Q: A loop threonine on this target, a bacterial HIT domain-containing protein, sits between two heavy-chain loops of an antibody Fv. How should I read changes to that antibody?

Target: MDCIFCKIIANEIPSTKVFDSERLIVIEDISAQAPTHLLVIPKKHYDSILDCDDDLFMTEAIAAARELSKKYKVDEKGFRLVINTNEEGGQTVFHLHMHIIGGRQLTGQMG

Starting antibody: VH: QVQLVQSGAEVKKPGASVKVSCKASGYLLFGTFSHWVRQAPGQGLEWMGYINLYKDKTKYNEKFRGKATMTSDTSASTAYMELSSLRSDDTAVYYCARDLITGIVLGYWGQGTTVTVSS VL: DIVMTQSPSTLSASVGDRVTITCKASQDISDGLAWYQQKPGKAPKLLISDADWLQSGVPSRFSGSGSGTEFTLTISSLQPDDFATYFCQQLYSTPYTFGQGTKLEIK

Folding the sequences together gives this model.
């Protein structure tokens, strides 16, 4: 099965891209778990954070998260950044991505 | 719109096998695990296992190990489940389901495939 | 295997009632619990993930709560469309077991 995020990056599958740079895109998650739920996705395919050898991706991902938190007005009330890794980490798509989750009270449960 | 479309109903004799297919259609994003769930007539839901369609790896509920074999078609985004050595108590509706992108949970379901095993 | 026990097995109620269905896990599953609705002849439908995350398109009269070993699904004002069978499922560890179901019937 081909990677669904690679297809989105190549514009083979429709998406709502809210940020687009040389290294990454950010899309809105259609099956959102919160009023603000964004996916920060590197344009280069890494299966997970364990395979990511580009230090600049994480720098740019965090910068994008800060910018988008203000745009979505979750900067003052709060948000969570999540990277799931492998099955027990809850990863269901094996192309590295970071979730930005906010816009409602989040619980203290971490798993 | 994304739909999980399963193969049609099957009537089989004891001892036969059956292969149920599950194919995603549309452009909605969902996870790469294809789960299989059984529901015998008038009964509850039983998780049978999954196949990771990207890594081609399986995890079985031990109750169904040896009964069910889960495979995929590398070219068509289709999951399969084969049931072997069918018995009358294998009569059930078999569902495929896919996770949300955000985590492991059965967010998308096929319409179900009825398998009837009768002598 | 983690055993999921729902109560009650059958619940009779009238339109407008507040109903509560409970699900108890045999061990701590944190918030790794989902609720599903199933109508006769139809596939289950995801209502709530992670114990309390209401899914898009699910009416706000549905809510979930709990963590650890005890969880509830609440319907604040029952509607005719809500008469169905409800299942919980733990997604904490494989096998991802379901509760036995709660049939919600019109009184």
């Amino acid at each position: 099965m081909d990677c669904i995020f690679c297809k989105i990056i190549a514009n083979e599958i429709p998406s709502t891209k809210v940020f687009d740079s040389e290294r990454l895109i950010v899309i809105e998650d259609i099956s959102a778990q919160a009023p603000t739920h964004l996916l920060v996705i590197p344009k280069k395919h890494y299966d997970s954070i364990l395979d990511c050898d580009d230090d600049l991706f994480m720098t740019e991902a965090i910068a994008a998260a800060r910018e988008l938190s203000k745009k979505y007005k979750v900067d003052e009330k709060g948000f969570r950044l999540v990277i799931n890794t492998n099955e027990e980490g809850g990863q269901t798509v094996f192309h590295l991505h970071m979730h930005i989750i906010g816009g409602r009270q989040l619980t203290g449960q971490m798993g | 719109q994304v739909q999980l479309v399963q193969s049609g109903a099957e009537v089989k004799k004891p001892g036969a096998s059956v292969k149920v297919s599950c194919k995603a259609s549309g452009y909605l994003l969902f996870g790469t695990f294809s789960h299989w769930v059984r529901q015998a007539p008038g009964q509850g839901l039983e998780w049978m296992g999954y196949i990771n369609l990207y890594k081609d790896k399986t995890k079985y509920n031990e109750k169904f190990r040896g009964k069910a074999t889960m495979t995929s078609d590398t070219s068509a985004s289709t999951a399969y489940m084969e049931l072997s050595s069918l018995r009358s108590d294998d009569t059930a509706v078999y569902y495929c389901a896919r996770d949300l992108i955000t985590g492991i949970v059965l967010g998308y379901w096929g319409q179900g495939t009825t398998v009837t095993v009768s002598s | 295997d983690i055993v999921m026990t729902q109560s009650p097995s059958t619940l009779s109620a009238s339109v407008g009632d507040r109903v509560t269905i409970t699900c108890k896990a045999s061990q701590d599953i944190s918030d790794g619990l989902a609720w599903y609705q199933q109508k006769p002849g139809k596939a289950p439908k995801l209502l709530i993930s992670d114990a309390d995350w209401l899914q898009s398109g699910v009416p706000s009269r549905f809510s979930g709560s709990g963590s650890g070993t005890e969880f509830t699904l609440t319907i604040s004002s029952l509607q005719p469309d809500d008469f169905a069978t409800y299942f919980c499922q733990q997604l904490y560890s494989t096998p991802y077991t379901f509760g036995q179901g709660t049939k919600l019937e019109i009184k």

A: Every structure and binding effect here is computed, not measured. H: and L: mark the heavy and light chains, and target residues have no prefix. Numbering is sequential along each chain. Each mutant is built on the running best and compared with it.

Q: H:Gly31 grazes Thr92 and Val93, while H:Tyr54 hydrogen-bonds to His45 and Asp47 and lies against Phe94. What does H:G31Q + H:Y54T do?

A: Predicted binding is reduced, and no reliable pose emerges. Threonine may be too short to replace tyrosine, or glutamine may crowd the loop.

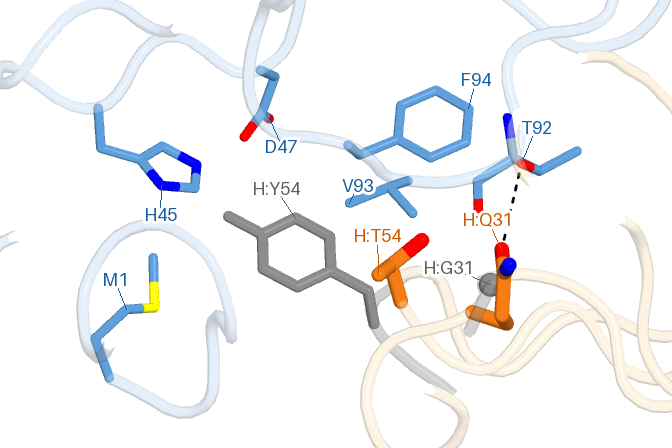
H:G31Q + H:Y54T near His45, Asp47, Thr92 and Phe94, with old side chains gray, new ones orange and target residues blue. The close-ups each come from a single predicted structure, whose polar contacts are dashed; only those that persist from model to model count as bonds in the text.

Q: And H:F30Y + H:K55Y? H:Phe30 brushes Val93, and H:Lys55 rests on Phe94.

A: Predicted binding is improved, making this the running best. H:Tyr55 keeps Phe94 and hydrogen-bonds to Asp47, while H:Tyr30 skims Ile4 and Val93. Hydrogen bonds around Gln33 also rearrange. The Asp47 bond may help, but neither change is isolated.

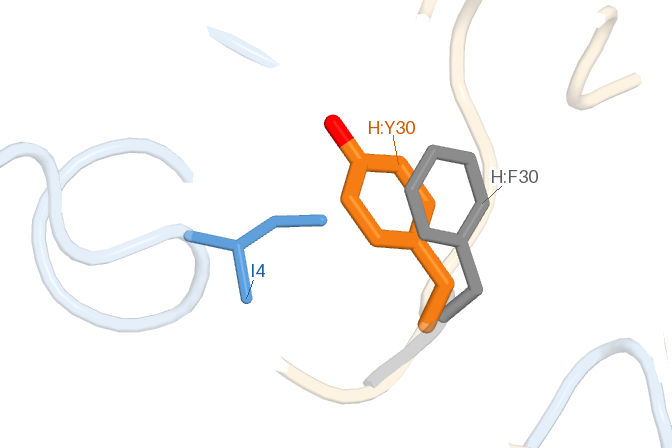
H:F30Y beside Ile4.

Q: L:Trp53 bonds to the Gln33 backbone and touches Ile101, Arg104 and Leu106. What about H:G31N + L:W53F, which also replaces the glycine near Thr92?

A: The predicted effect is strongly negative, with no dependable pose. Crowding at H:31 or a smaller ring at L:53 could be responsible.

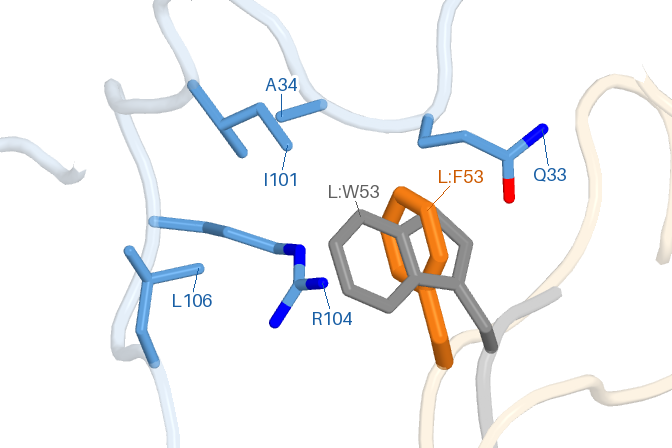
L:W53F among Gln33, Ile101, Arg104 and Leu106.

Q: H:Tyr50 hydrogen-bonds to Glu87, and L:Asp52 touches Thr107. How does H:Y50R + L:D52L fare?

A: It is predicted to be deleterious. Arginine forms a salt bridge with Glu87 and leucine keeps Thr107, but L:Trp53 loses its Gln33 backbone bond. The charge pair apparently does not cover the costs.

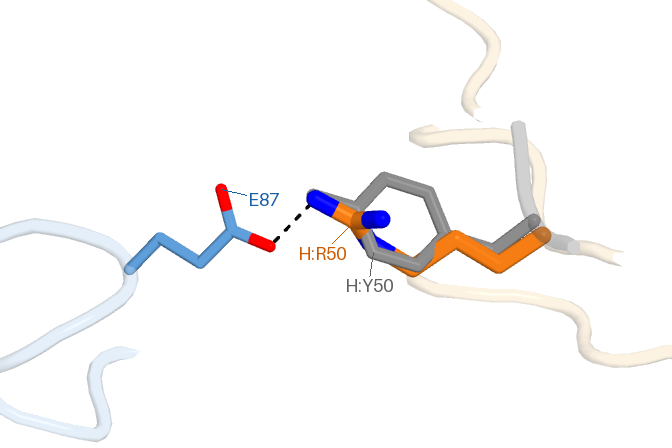
H:Y50R beside Glu87.

Q: What about H:L28I + H:Y55V, where H:Leu28 meets Ile30 and H:Tyr55 holds Asp47 and Phe94?

A: Predicted binding is sharply reduced, leaving no trustworthy pose. Valine cannot supply tyrosine's hydrogen bond, and branching near the backbone may strain either loop.

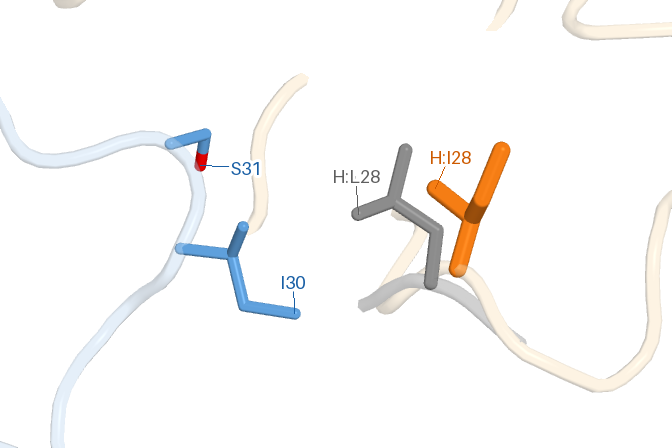
H:L28I near Ile30 and Ser31.

Q: L:Asp31 lies against Gln109, and H:Gly31 skims Thr92 and Val93. What follows from H:G31T + L:D31R?

A: The predicted effect is negative. The pose shifts, H:Thr31 only grazes Met1, and H:Tyr27 and H:Leu28 lose contacts. L:Arg31 reaches Thr107 but sits near Arg104, which may repel it.

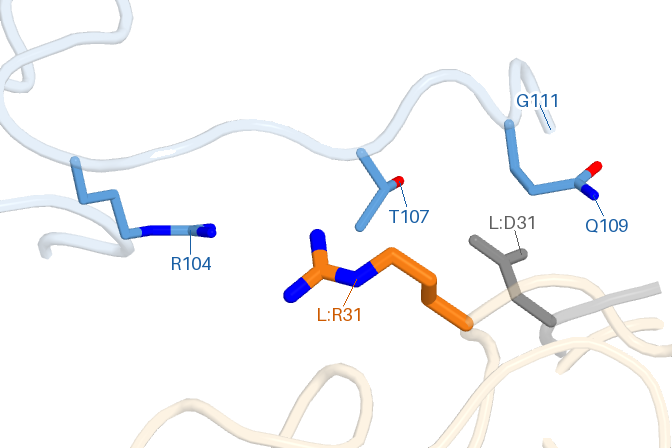
L:D31R with Arg104, Thr107 and Gln109.

Q: L:Trp53 and L:Gln55 both hydrogen-bond to Gln33. What happens with L:W53F + L:Q55R?

A: Predicted binding is reduced. In a shifted pose, phenylalanine retains only Gln33, arginine hardly engages, and H:Thr32 loses its backbone pairing with Thr92. The smaller ring probably covers this patch less well, though arginine may share the blame.

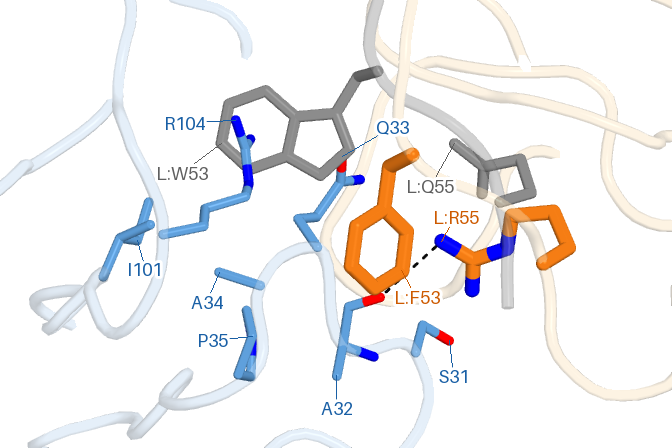
L:W53F + L:Q55R around Ser31, Gln33, Ile101 and Arg104.

Q: And L:D31S + L:D52Y, replacing the aspartates on Gln109 and Thr107?

A: Predicted binding is essentially unchanged, so the running best stays. L:Tyr52 hydrogen-bonds to Thr107 and the Gln109 backbone, but serine makes little contact and L:Trp53 loses its Gln33 bond. Gains and losses may cancel.

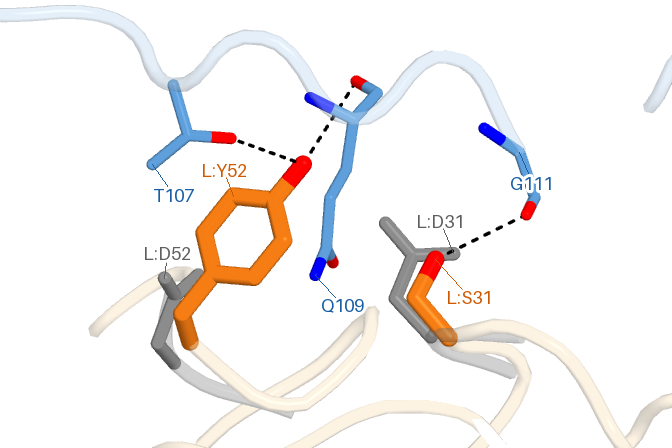
L:D31S + L:D52Y near Thr107, Gln109 and Gly111.

Q: H:Asp99 sits against Thr92. What does H:D99N do?

A: It is predicted to be beneficial and is carried forward. Asparagine only brushes Thr92, but the pose shifts: H:Tyr30 gains Asp2 and Lys7, and H:Tyr27 leaves Ile13 and Pro14 to replace H:Leu28 on Ile30. A neutral amide may be easier to bury than a charge.

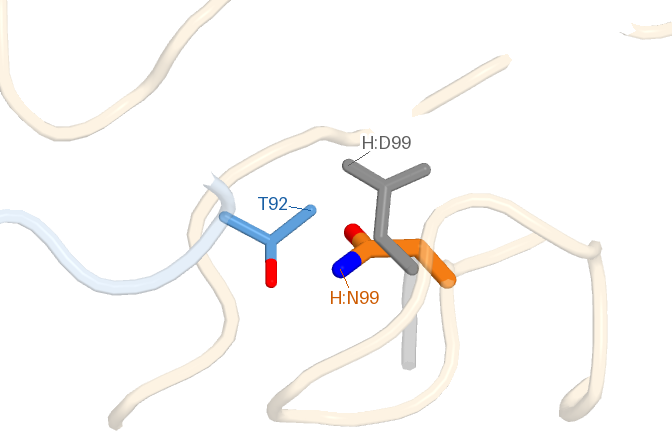
H:D99N beside Thr92.

Q: H:Phe33 spans Glu87, Thr92 and Phe94. How about H:F33I?

A: The predicted effect is negative. Isoleucine makes no lasting contact, suggesting that this spot needs the ring's reach and flat face.

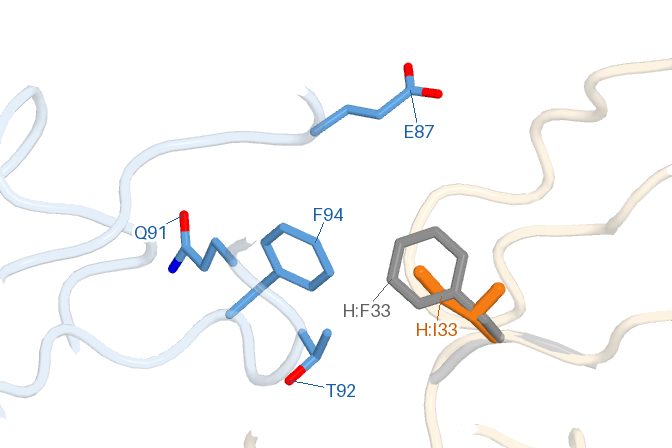
H:F33I among Glu87, Thr92 and Phe94.

Q: H:Tyr30 now touches Asp2, Ile4, Lys7 and Ile13, while H:Asn99 grazes Thr92. What about restoring their predecessors, H:Y30F + H:N99D?

A: Predicted binding is reduced. The pose moves, aspartate settles against Thr92, and phenylalanine merely skims Val93. The returning charge could explain this alone, so the hydroxyl's contribution remains uncertain.

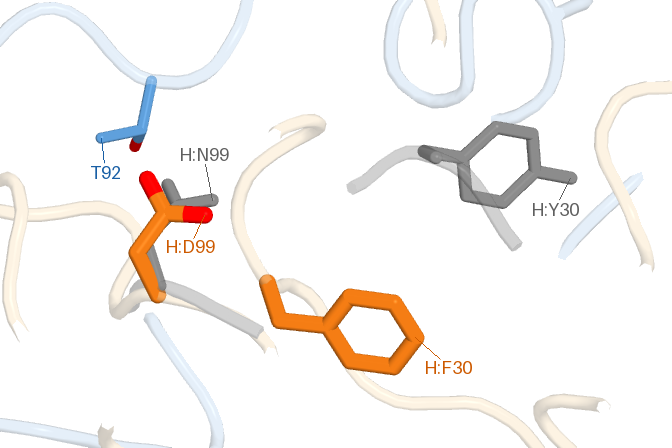
H:Y30F + H:N99D near Thr92, with the old binder laid onto the new pose.

Q: H:Ile101 touches Ile4, and its backbone bonds to Thr92. What does H:I101V do?

A: It is predicted to be neutral and is not kept. Both contacts survive, so the extra methyl group seems dispensable.

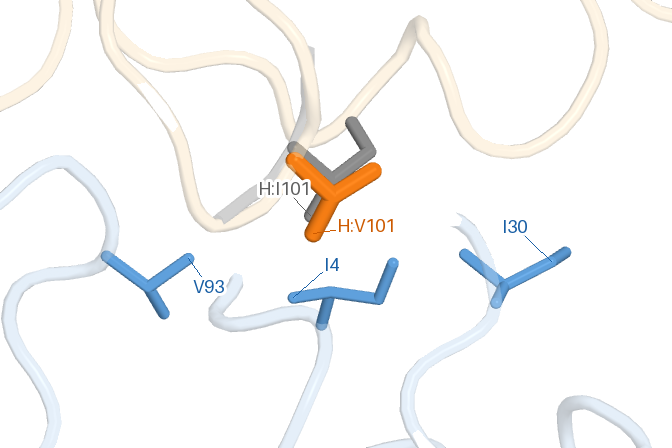
H:I101V with Ile4, Ile30 and Val93.

Q: And H:L53D, where the leucine just brushes Met1?

A: This mutant is predicted to be deleterious. Aspartate finds no steady partner. H:Tyr54 and H:Tyr55 gain contacts, but H:Thr32 loses Phe94 and its Thr92 bond, and H:Phe33 loses Glu87. The charge may unsettle the neighboring loop.

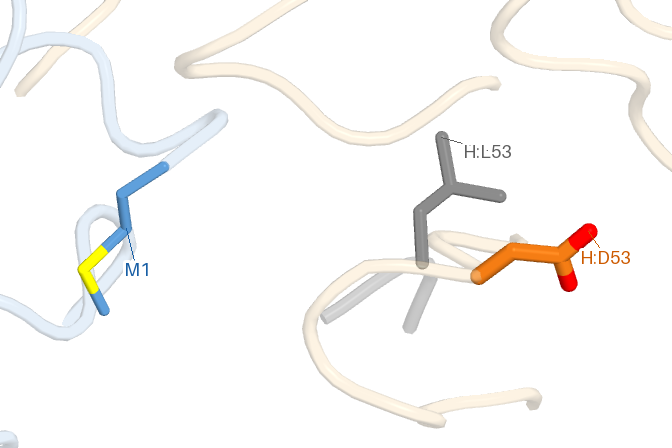
H:L53D near Met1.

Q: What about H:N99K + H:I101V, changing the asparagine beside Thr92 and the isoleucine on Ile4?

A: Predicted binding is greatly reduced, without a credible pose. Since valine alone is neutral, lysine is the likely cause, perhaps too long and too charged for this space.

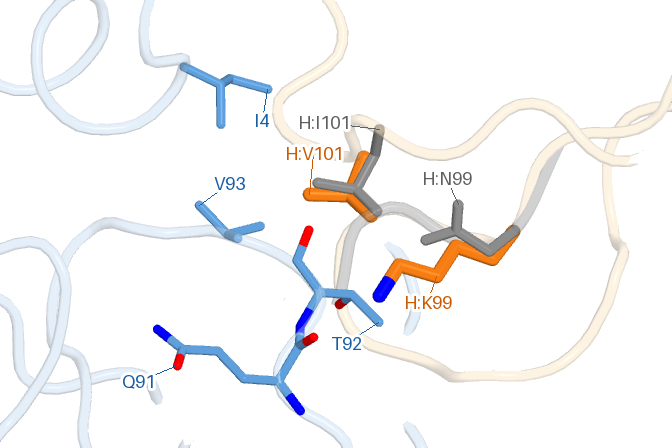
H:N99K + H:I101V near Ile4, Gln91, Thr92 and Val93, laid onto the earlier design's pose.

Q: H:Tyr27 rests on Ile30, and H:Ile101 meets Ile4 and Thr92. How does H:Y27W + H:I101L fare?

A: The predicted effect is positive, and this becomes the running best. Both new residues touch Ile4 and Ile30. Leucine also reaches Val93, with backbone bonds to Ser31 and Thr92. H:Thr102 gains Leu39 and His99, though H:Gly103 loses its Thr92 bond. Together, the changes probably fill the hydrophobic patch better.

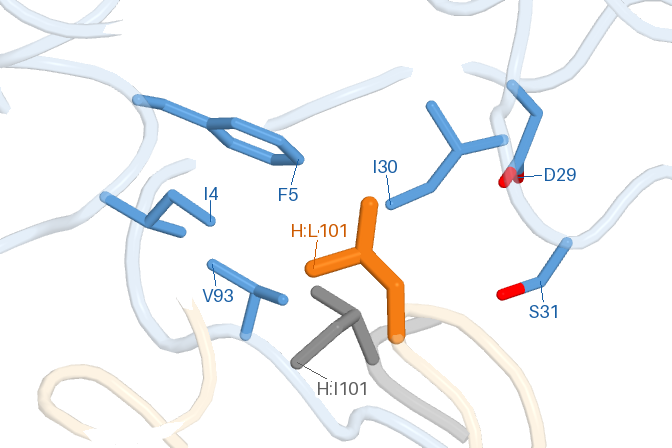
H:I101L among Ile4, Ile30, Ser31 and Val93.

Q: Which design is best overall?

A: The one carrying H:Y27W + H:F30Y + H:K55Y + H:D99N + H:I101L. Its predicted binding is greatly improved over the start, with moderate confidence in the modelled interface.

Its sequence: VH: QVQLVQSGAEVKKPGASVKVSCKASGWLLYGTFSHWVRQAPGQGLEWMGYINLYYDKTKYNEKFRGKATMTSDTSASTAYMELSSLRSDDTAVYYCARNLLTGIVLGYWGQGTTVTVSS VL: DIVMTQSPSTLSASVGDRVTITCKASQDISDGLAWYQQKPGKAPKLLISDADWLQSGVPSRFSGSGSGTEFTLTISSLQPDDFATYFCQQLYSTPYTFGQGTKLEIK

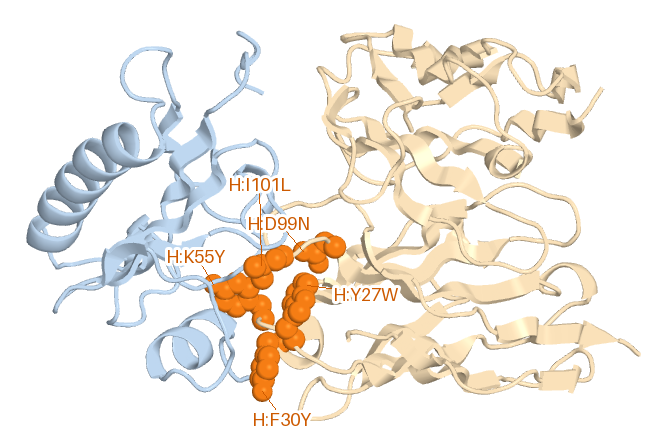
The final complex, with the target pale blue, the binder pale orange and side chains that differ from the start as orange spheres.

Q: What does this target want from a binder?

A: Around Thr92 and Phe94, the predictions favor an aromatic ring at H:33 and a neutral amide at H:99, alongside hydrogen bonding from H:Thr32. On evidence from paired changes, they also favor tyrosines at H:50, H:54 and H:55 bonding to Glu87 and Asp47, H:Tyr30 near Asp2 and Lys7, hydrophobic H:Trp27 and H:Leu101 over Ile4 and Ile30, and the broad L:Trp53 ring between Gln33 and Arg104.

They disfavor either charge at H:99, aspartate at H:53 and isoleucine at H:33. Every mutant that replaces H:Gly31, introduces arginine or trims the aromatics at H:54, H:55 or L:53 also has reduced predicted binding, though none of those changes appears alone.